# Side-chain edits to a minibinder for a bacterial Fido domain protein

The site on this bacterial Fido domain-containing protein posed a problem of mixed chemistry. Its helices presented leucine, valine and methionine side chains, bordered by polar and charged groups. A binder had to cover the greasy surface while accommodating neighbours that normally interact with water.

Target sequence: MTFILLDAGSVEALHDMVLNPGELQGRARDKSLEGALGRVDNRLIYGMIGDVFNLAAAYATAISTGHCFNDASKRTAYRAMLVCLQLNGIRIDHDTAEVGDRIIALAQGLIGEEAMADWLRMKAR

Starting binder, 63 residues: NDRYAERLLKGVKAGLQAATSKRAVRRILREVHRLKRQPGGRASRRVRTAFGVAEVFAEEALQ

Structure prediction before any mutation:
């Protein structure tokens, strides 16, 4: 099965969309967006990502914990996760606050990618 | 190409920021769907992904 993947340009566009007035544009000084996405790509090549929910969770982790942007990395991670699911034909029934809380927990390391993926599977419909 | 995707997303962001009703947001979403069905809307992965982004943002504005 072939997944539709996100690239750095698309993630940067997501970031531009989520920025509020007054927030800093652009990537963080030591940005590694391509590096973070490349690590997800490598995991796919080695068969370490088994379905679209794991893939979406991997993007959320990569973007939120990678500190890829000056502002709004968690909001970008949230949207990248949803876009990944939608591009691959998946809709989830979600509450913005609930998803936000889980993204924060993921970014802090309080939950892992597998826990996020399991939660996404539960929300899919 | 990248310029089309960029223009699409800038227009959608501006439209959603200016929208004062859910009717206005639905109009934006209909236009996004219309453009997506045209041949240019499937020109590249970057363009197709931009439509996915636009749809996610417009759909959340309707909630």
């Amino acid at each position: 099965m072939t997944f539709i993947l996100l690239d750095a340009g698309s993630v940067e566009a997501l970031h531009d969309m989520v920025l509020n007035p007054g927030e800093l544009q652009g990537r963080a000084r030591d940005k590694s967006l391509e590096g973070a996405l490349g690590r997800v790509d490598n995991r796919l090549i080695y068969g370490m990502i088994g379905d679209v929910f794991n893939l979406a969770a991997a993007y959320a982790t990569a973007i939120s914990t990678g500190h890829c942007f000056n502002d709004a990395s968690k909001r970008t991670a949230y949207r990248a996760m949803l876009v990944c699911l939608q591009l691959n034909g998946i809709r989830i029934d979600h509450d913005t606050a609930e998803v936000g809380d889980r993204i924060i927990a993921l970014a802090q390391g309080l939950i892992g990618e597998e826990a996020m993926a399991d939660w996404l599977r539960m929300k899919a419909r | 190409n990248d310029r089309y995707a960029e223009r699409l997303l800038k227009g959608v962001k501006a439209g959603l920021q200016a929208a004062t009703s859910k009717r206005a947001v639905r109009r934006i979403l209909r236009e996004v769907h219309r453009l997506k069905r045209q041949p240019g809307g499937r020109a590249s992965r970057r363009v197709r992904t931009a439509f996915g982004v636009a749809e996610v943002f417009a759909e959340e504005a309707l909630q």

Structures and binding outcomes alike were computed, so they are plausible estimates rather than measurements.

At the start, the binder's third helix supplied most of the interface through R46, T49, V53, E55, V56, F57 and E60, while L9 and K13 on its first helix met target M17. Each step made one edit to the template, meaning the best design so far, and was ranked against it.

## Step 1: G52R

Predicted binding to the target was reduced after G52R. The glycine, in the binder's third helix, had only grazed target V83, Q86 and L87, and the arginine variant could not be placed reliably. There may have been too little room for a long, charged side chain.

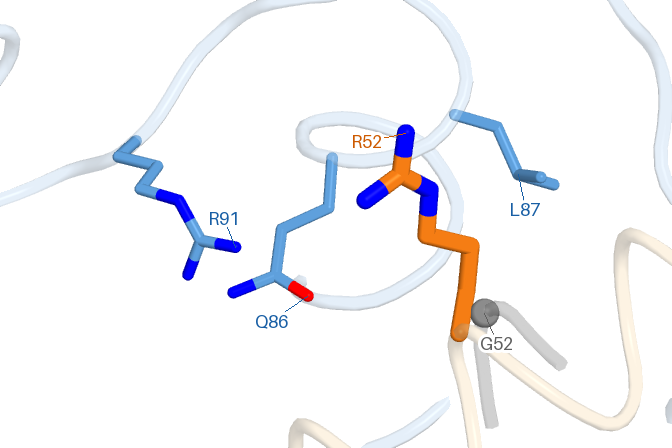
G52R beside target Q86, L87 and R91, with the old side chain in gray, the new one in orange and target residues in blue. These views use one predicted model apiece and draw its polar contacts as dashes; the text follows the consensus of the predictions, so the two can differ.

## Step 2: R45K

The R45K edit was about neutral for predicted affinity. Arginine at this third-helix position had brushed target L5, whereas lysine hydrogen-bonded to its backbone, and binder F57 gained contact with target L14. These additions brought no clear advantage, so the template stayed.

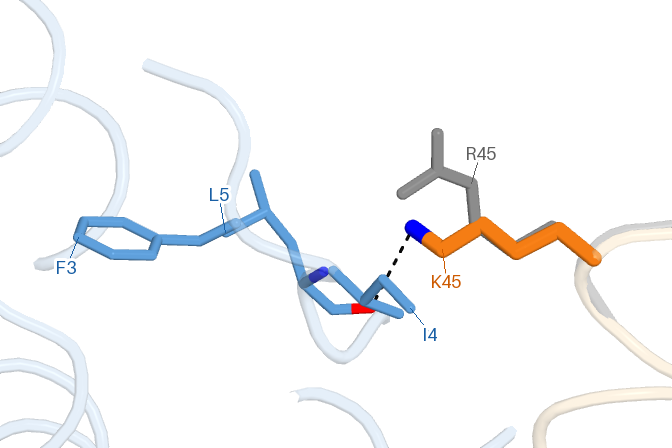
R45K beside target F3, I4 and L5.

## Step 3: F57V

The binder carrying F57V roughly matched the template in modelled binding. On the third helix, phenylalanine had rested against target M17, V18 and R79, while valine reached only M17. Binder V12, V56 and E60 gained packing with target M17, R79 and T96, respectively, although binder T49 lost target S10 and binder E60 lost its hydrogen bond to target H94. Gains and losses may have cancelled, and the edit was not kept.

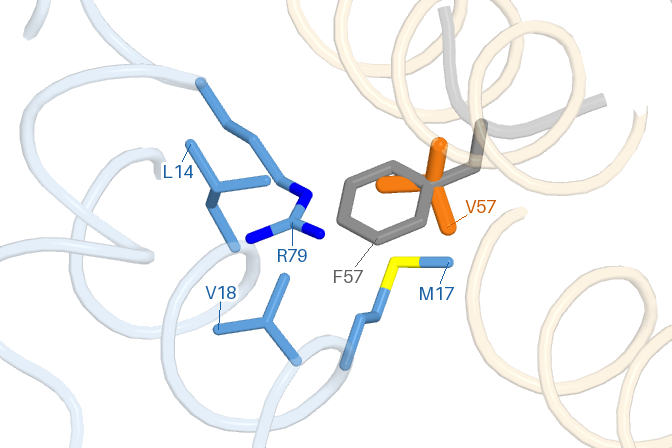
F57V among target L14, M17, V18 and R79.

## Step 4: F57P

With F57P on the binder, predicted binding fell far below that of the template. The ring's packing on target M17, V18 and R79 gave way to no dependable bound arrangement. Proline lacks a backbone amide hydrogen and probably disturbed the main binding helix.

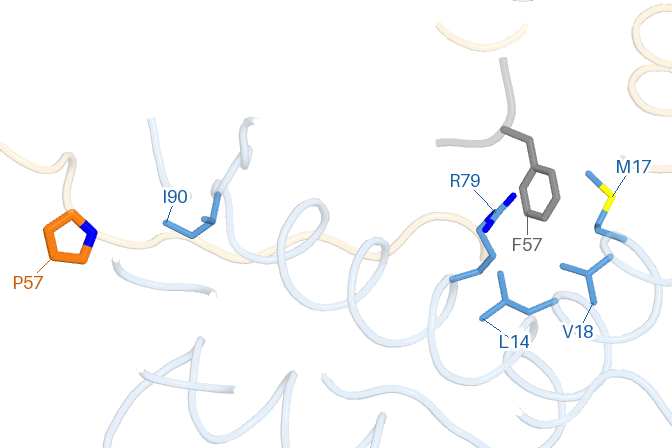
F57P laid onto the earlier design's pose, with target L14, M17, V18, R79 and I90.

## Step 5: F57M

Set against the template, F57M underperformed in predicted binding. The variant had no trustworthy placement, so its contacts could not be compared with those of phenylalanine. Since valine had been tolerated, hydrophobicity alone seemed insufficient, and methionine's flexibility may have been the cost.

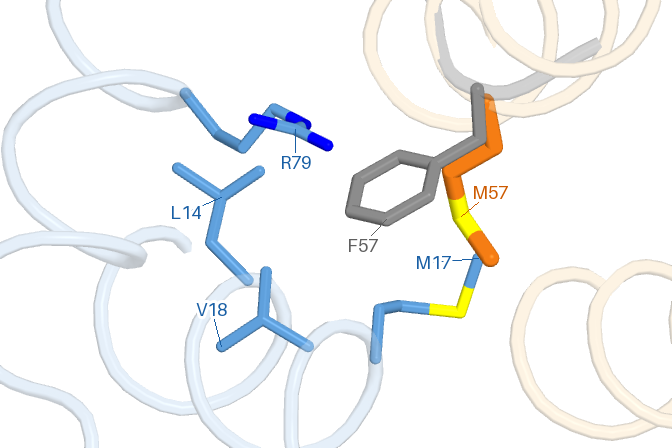
F57M laid onto the earlier design's pose, with target L14, M17, V18 and R79.

## Step 6: T49I

Predicted binding improved after T49I. Threonine, on the third helix, had touched target S10 and L87. Isoleucine kept both and added target L6, while binder R45 formed a salt bridge with target D7. Exchanging a hydroxyl for a larger nonpolar group, with the same branching near the backbone, plausibly suited the flanking leucines. This variant became the template.

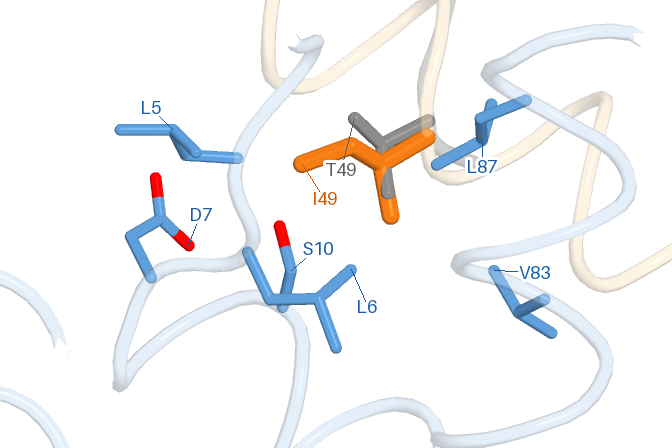
T49I among target L5, L6, D7, S10, V83 and L87.

## Step 7: E59Y

The E59Y edit enhanced computed affinity. Glutamate, late in the third helix, had formed a salt bridge with target R91. Tyrosine both hydrogen-bonded to that arginine and lay against it, and binder E55 gained packing on target Q86. A ring bearing a polar group may have offered more than an exposed charge pair did. The edit joined T49I in the template.

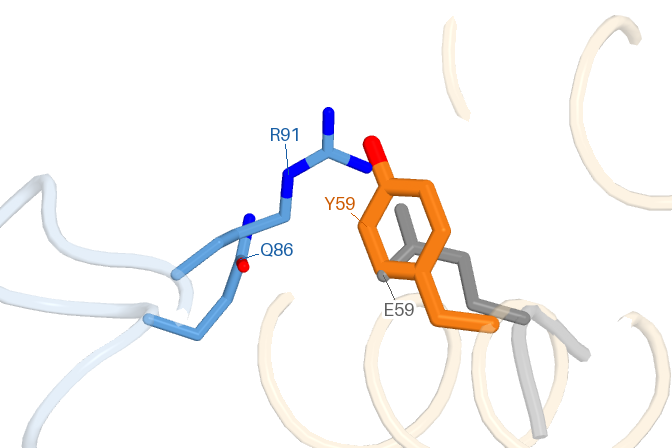
E59Y beside target Q86 and R91.

## Step 8: I49M

The binder carrying I49M was predicted to bind far less well than the template. Isoleucine had fitted against target L6, S10 and L87, but methionine yielded no convincing complex. A flexible, unbranched chain was presumably a poor substitute for that compact shape.

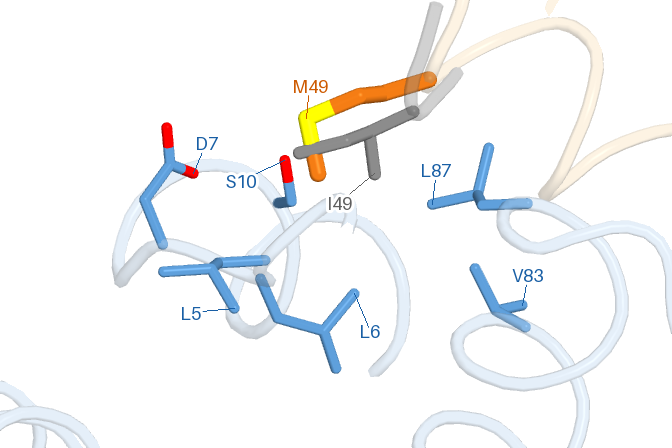
I49M with target L5, L6, D7, S10, V83 and L87.

## Step 9: I49F

With I49F, modelled binding dropped sharply relative to the template. Phenylalanine retained isoleucine's contacts with target L6, S10 and L87 and also reached L14 and V83, but binder F57 lost its contact with target L14. The ring may have crowded the interface, so touching more residues did not mean fitting better.

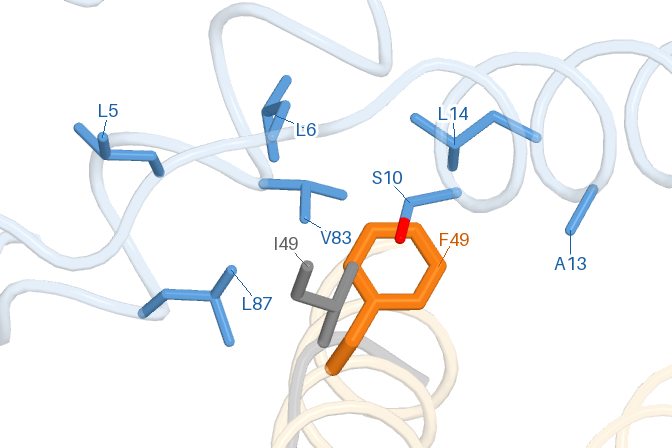
I49F among target L6, S10, L14, V83 and L87.

## Step 10: F57Y

Compared with the template, F57Y fared far worse in predicted binding. Phenylalanine had been lying against target L14, M17, V18 and R79, and the tyrosine variant could not be positioned with confidence. Its added hydroxyl may have faced largely nonpolar surroundings without a hydrogen-bond partner.

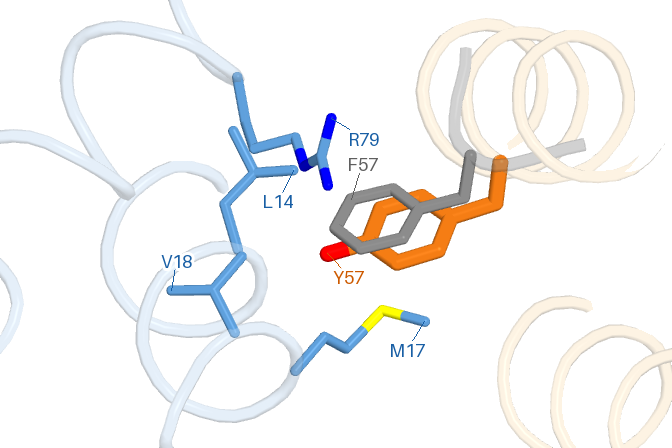
F57Y with target L14, M17, V18 and R79.

## Step 11: E55Y

Expected binding was reduced after E55Y. The third-helix glutamate had both packed against target Q86 and hydrogen-bonded to it, whereas tyrosine kept only the packing. Binder E60 also lost its salt bridge with target R79. A carboxylate seemed the better partner for the glutamine's amide.

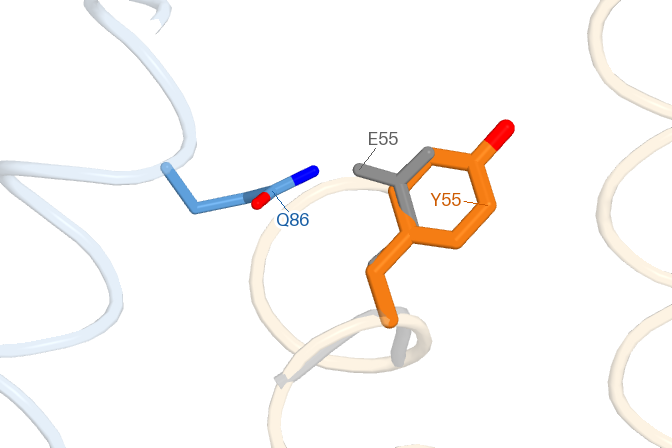
E55Y beside target Q86.

## Step 12: Y59K

The Y59K edit greatly reduced predicted affinity. Tyrosine's hydrogen bond and packing with target R91 were replaced by a positive charge close to that arginine. Lysine did hydrogen-bond to target Q86, but binder E55 lost its packing there. Repulsion and the missing ring probably outweighed the new bond.

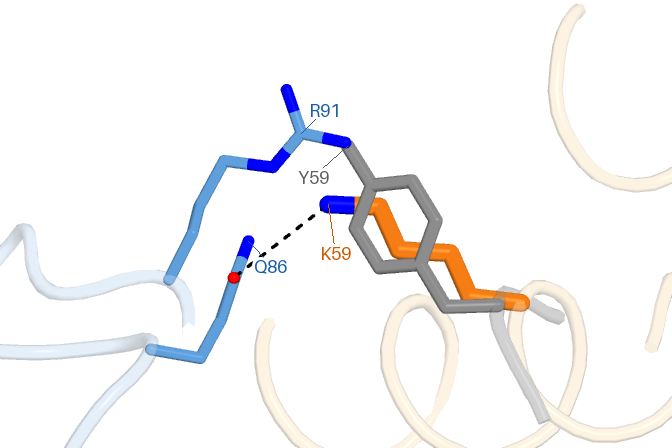
Y59K beside target Q86 and R91.

## Step 13: F57Q

The binder carrying F57Q fell far short of the template in computed binding. No reliable arrangement replaced the ring's contacts with target L14, M17, V18 and R79. A flexible chain ending in an amide, which is costly to remove from water, was likely ill suited to this greasy patch.

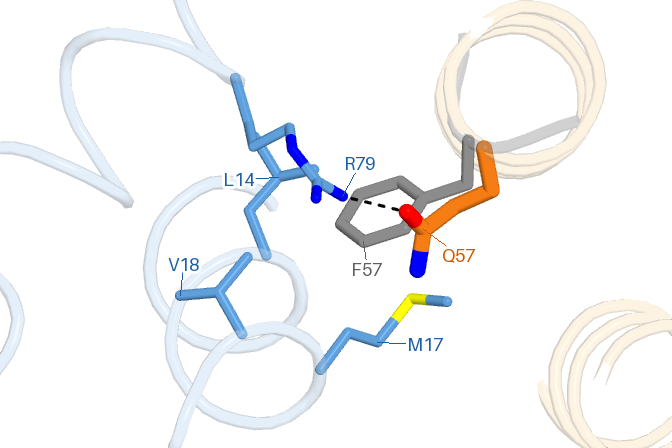
F57Q with target L14, M17, V18 and R79.

## Step 14: R48V

With R48V, predicted binding rose above that of the template. Both side chains, on the third helix, only skimmed target I4 and L87. Binder R45 gained packing on target L5 but lost its salt bridge to target D7, and binder E60 lost its salt bridge to target R79. These contacts did not explain the gain. The edit was carried forward with T49I and E59Y.

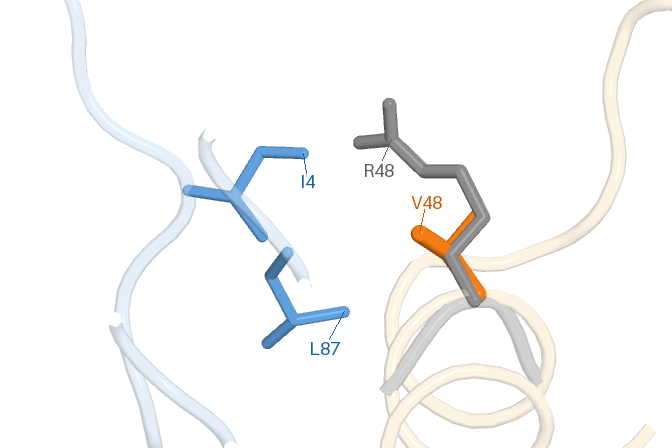
R48V beside target I4 and L87.

## Step 15: K13W

Against the new template, K13W underperformed by a wide margin in modelled binding. On the first helix, tryptophan preserved lysine's contact with target M17 but not its hydrogen bond to the backbone of target D16. Binder E60 also lost contact with target R79, L82 and H94. New contacts from binder V48 to target I4 and binder Q63 to the target H94 backbone did not compensate. The bulky ring may have altered how the binder sat.

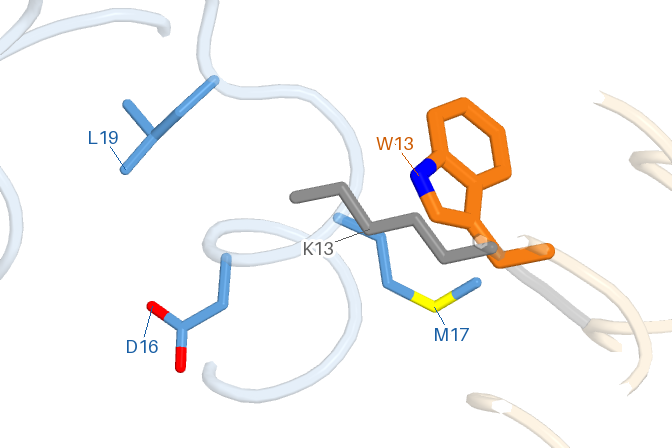
K13W beside target D16, M17 and L19.

## Step 16: I49H

Predicted binding was greatly reduced after I49H. The binder shifted, leaving histidine in glancing contact with target A13 and M17, away from isoleucine's partners L6, S10 and L87. Binder R45 and R46 lost their holds on target L5 and G9, respectively. A polar ring apparently could not occupy the space between the leucines.

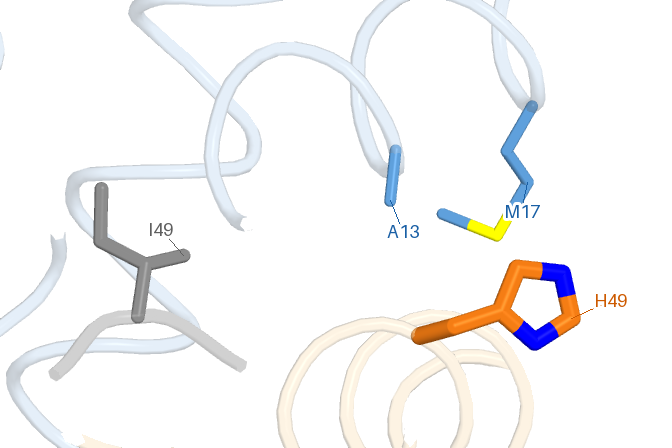
I49H with the old binder laid onto the new pose, beside target A13 and M17.

## Step 17: E60R

The E60R edit reduced modelled affinity. Near the end of the third helix, glutamate had hydrogen-bonded to target Y78, H94 and T96 and packed against Y78, R79 and L82. Arginine kept only the bond to target Y78 and the packing on target R79, now with like charges close together. Lost bonds and repulsion probably both contributed.

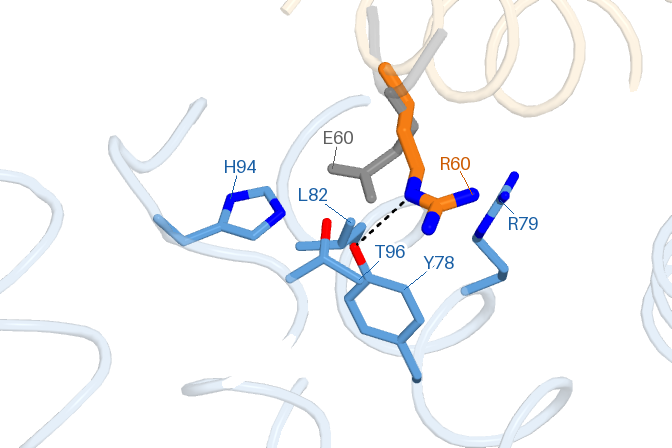
E60R among target Y78, R79, L82, H94 and T96.

## Step 18: R45A

The binder carrying R45A about equalled the template in predicted binding. Arginine had hydrogen-bonded to the backbone of target L5 and L6 and leaned on L5, while alanine made no persistent contact. Those peripheral bonds may have been worth little more than bonds to water. The template was unchanged.

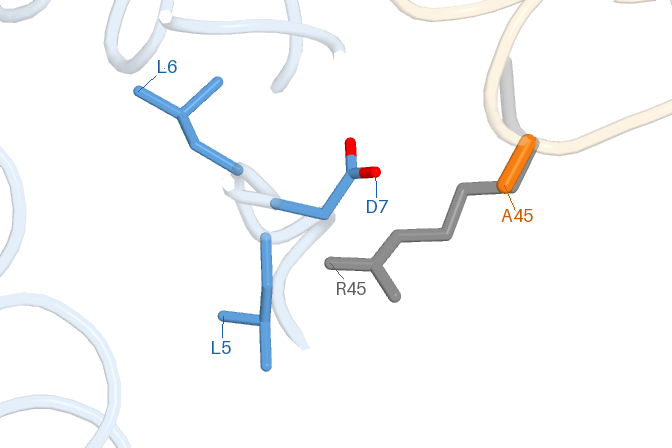
R45A beside target L5, L6 and D7.

## The final design

The best design was the template from step 14, which carried R48V, T49I and E59Y. It ranked far above the start in predicted binding, and its interface was modelled with confidence.

Final binder: NDRYAERLLKGVKAGLQAATSKRAVRRILREVHRLKRQPGGRASRRVVIAFGVAEVFAYEALQ

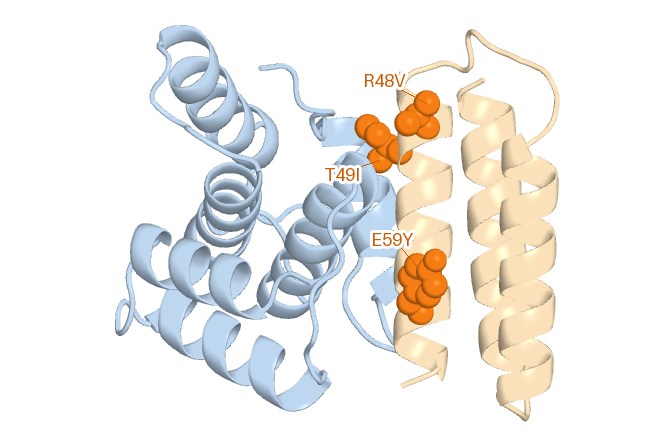
The final complex, with the target in pale blue, the binder in pale orange and the side chains changed by R48V, T49I and E59Y as orange spheres.

## What this target wants from a binder

The predictions favored a helix with a closely fitted nonpolar centre. Binder position 49 did best with isoleucine against target L6, S10 and L87. Position 57 suited phenylalanine against target L14, M17, V18 and R79, although valine was tolerated in the starting design. Between them, binder V53 and V56, which were never edited, covered target L14, L82, V83 and Q86.

Around that centre, the predictions favored specific partners: binder Y59 against target R91, binder E55 at target Q86, binder E60 among target Y78, R79, H94 and T96, and binder K13 at the backbone of target D16. Valine was preferred to arginine at binder position 48 for unclear reasons, while position 45 accepted lysine or alanine in place of arginine.

The binder edits that the predictions disfavored were methionine or a ring at 49, methionine, proline or a polar group at 57, arginine at 52, and a positive charge at 59 or 60 beside the target's arginines. Aromatic replacements that gave up a hydrogen bond at 13 or 55 also lowered expected binding.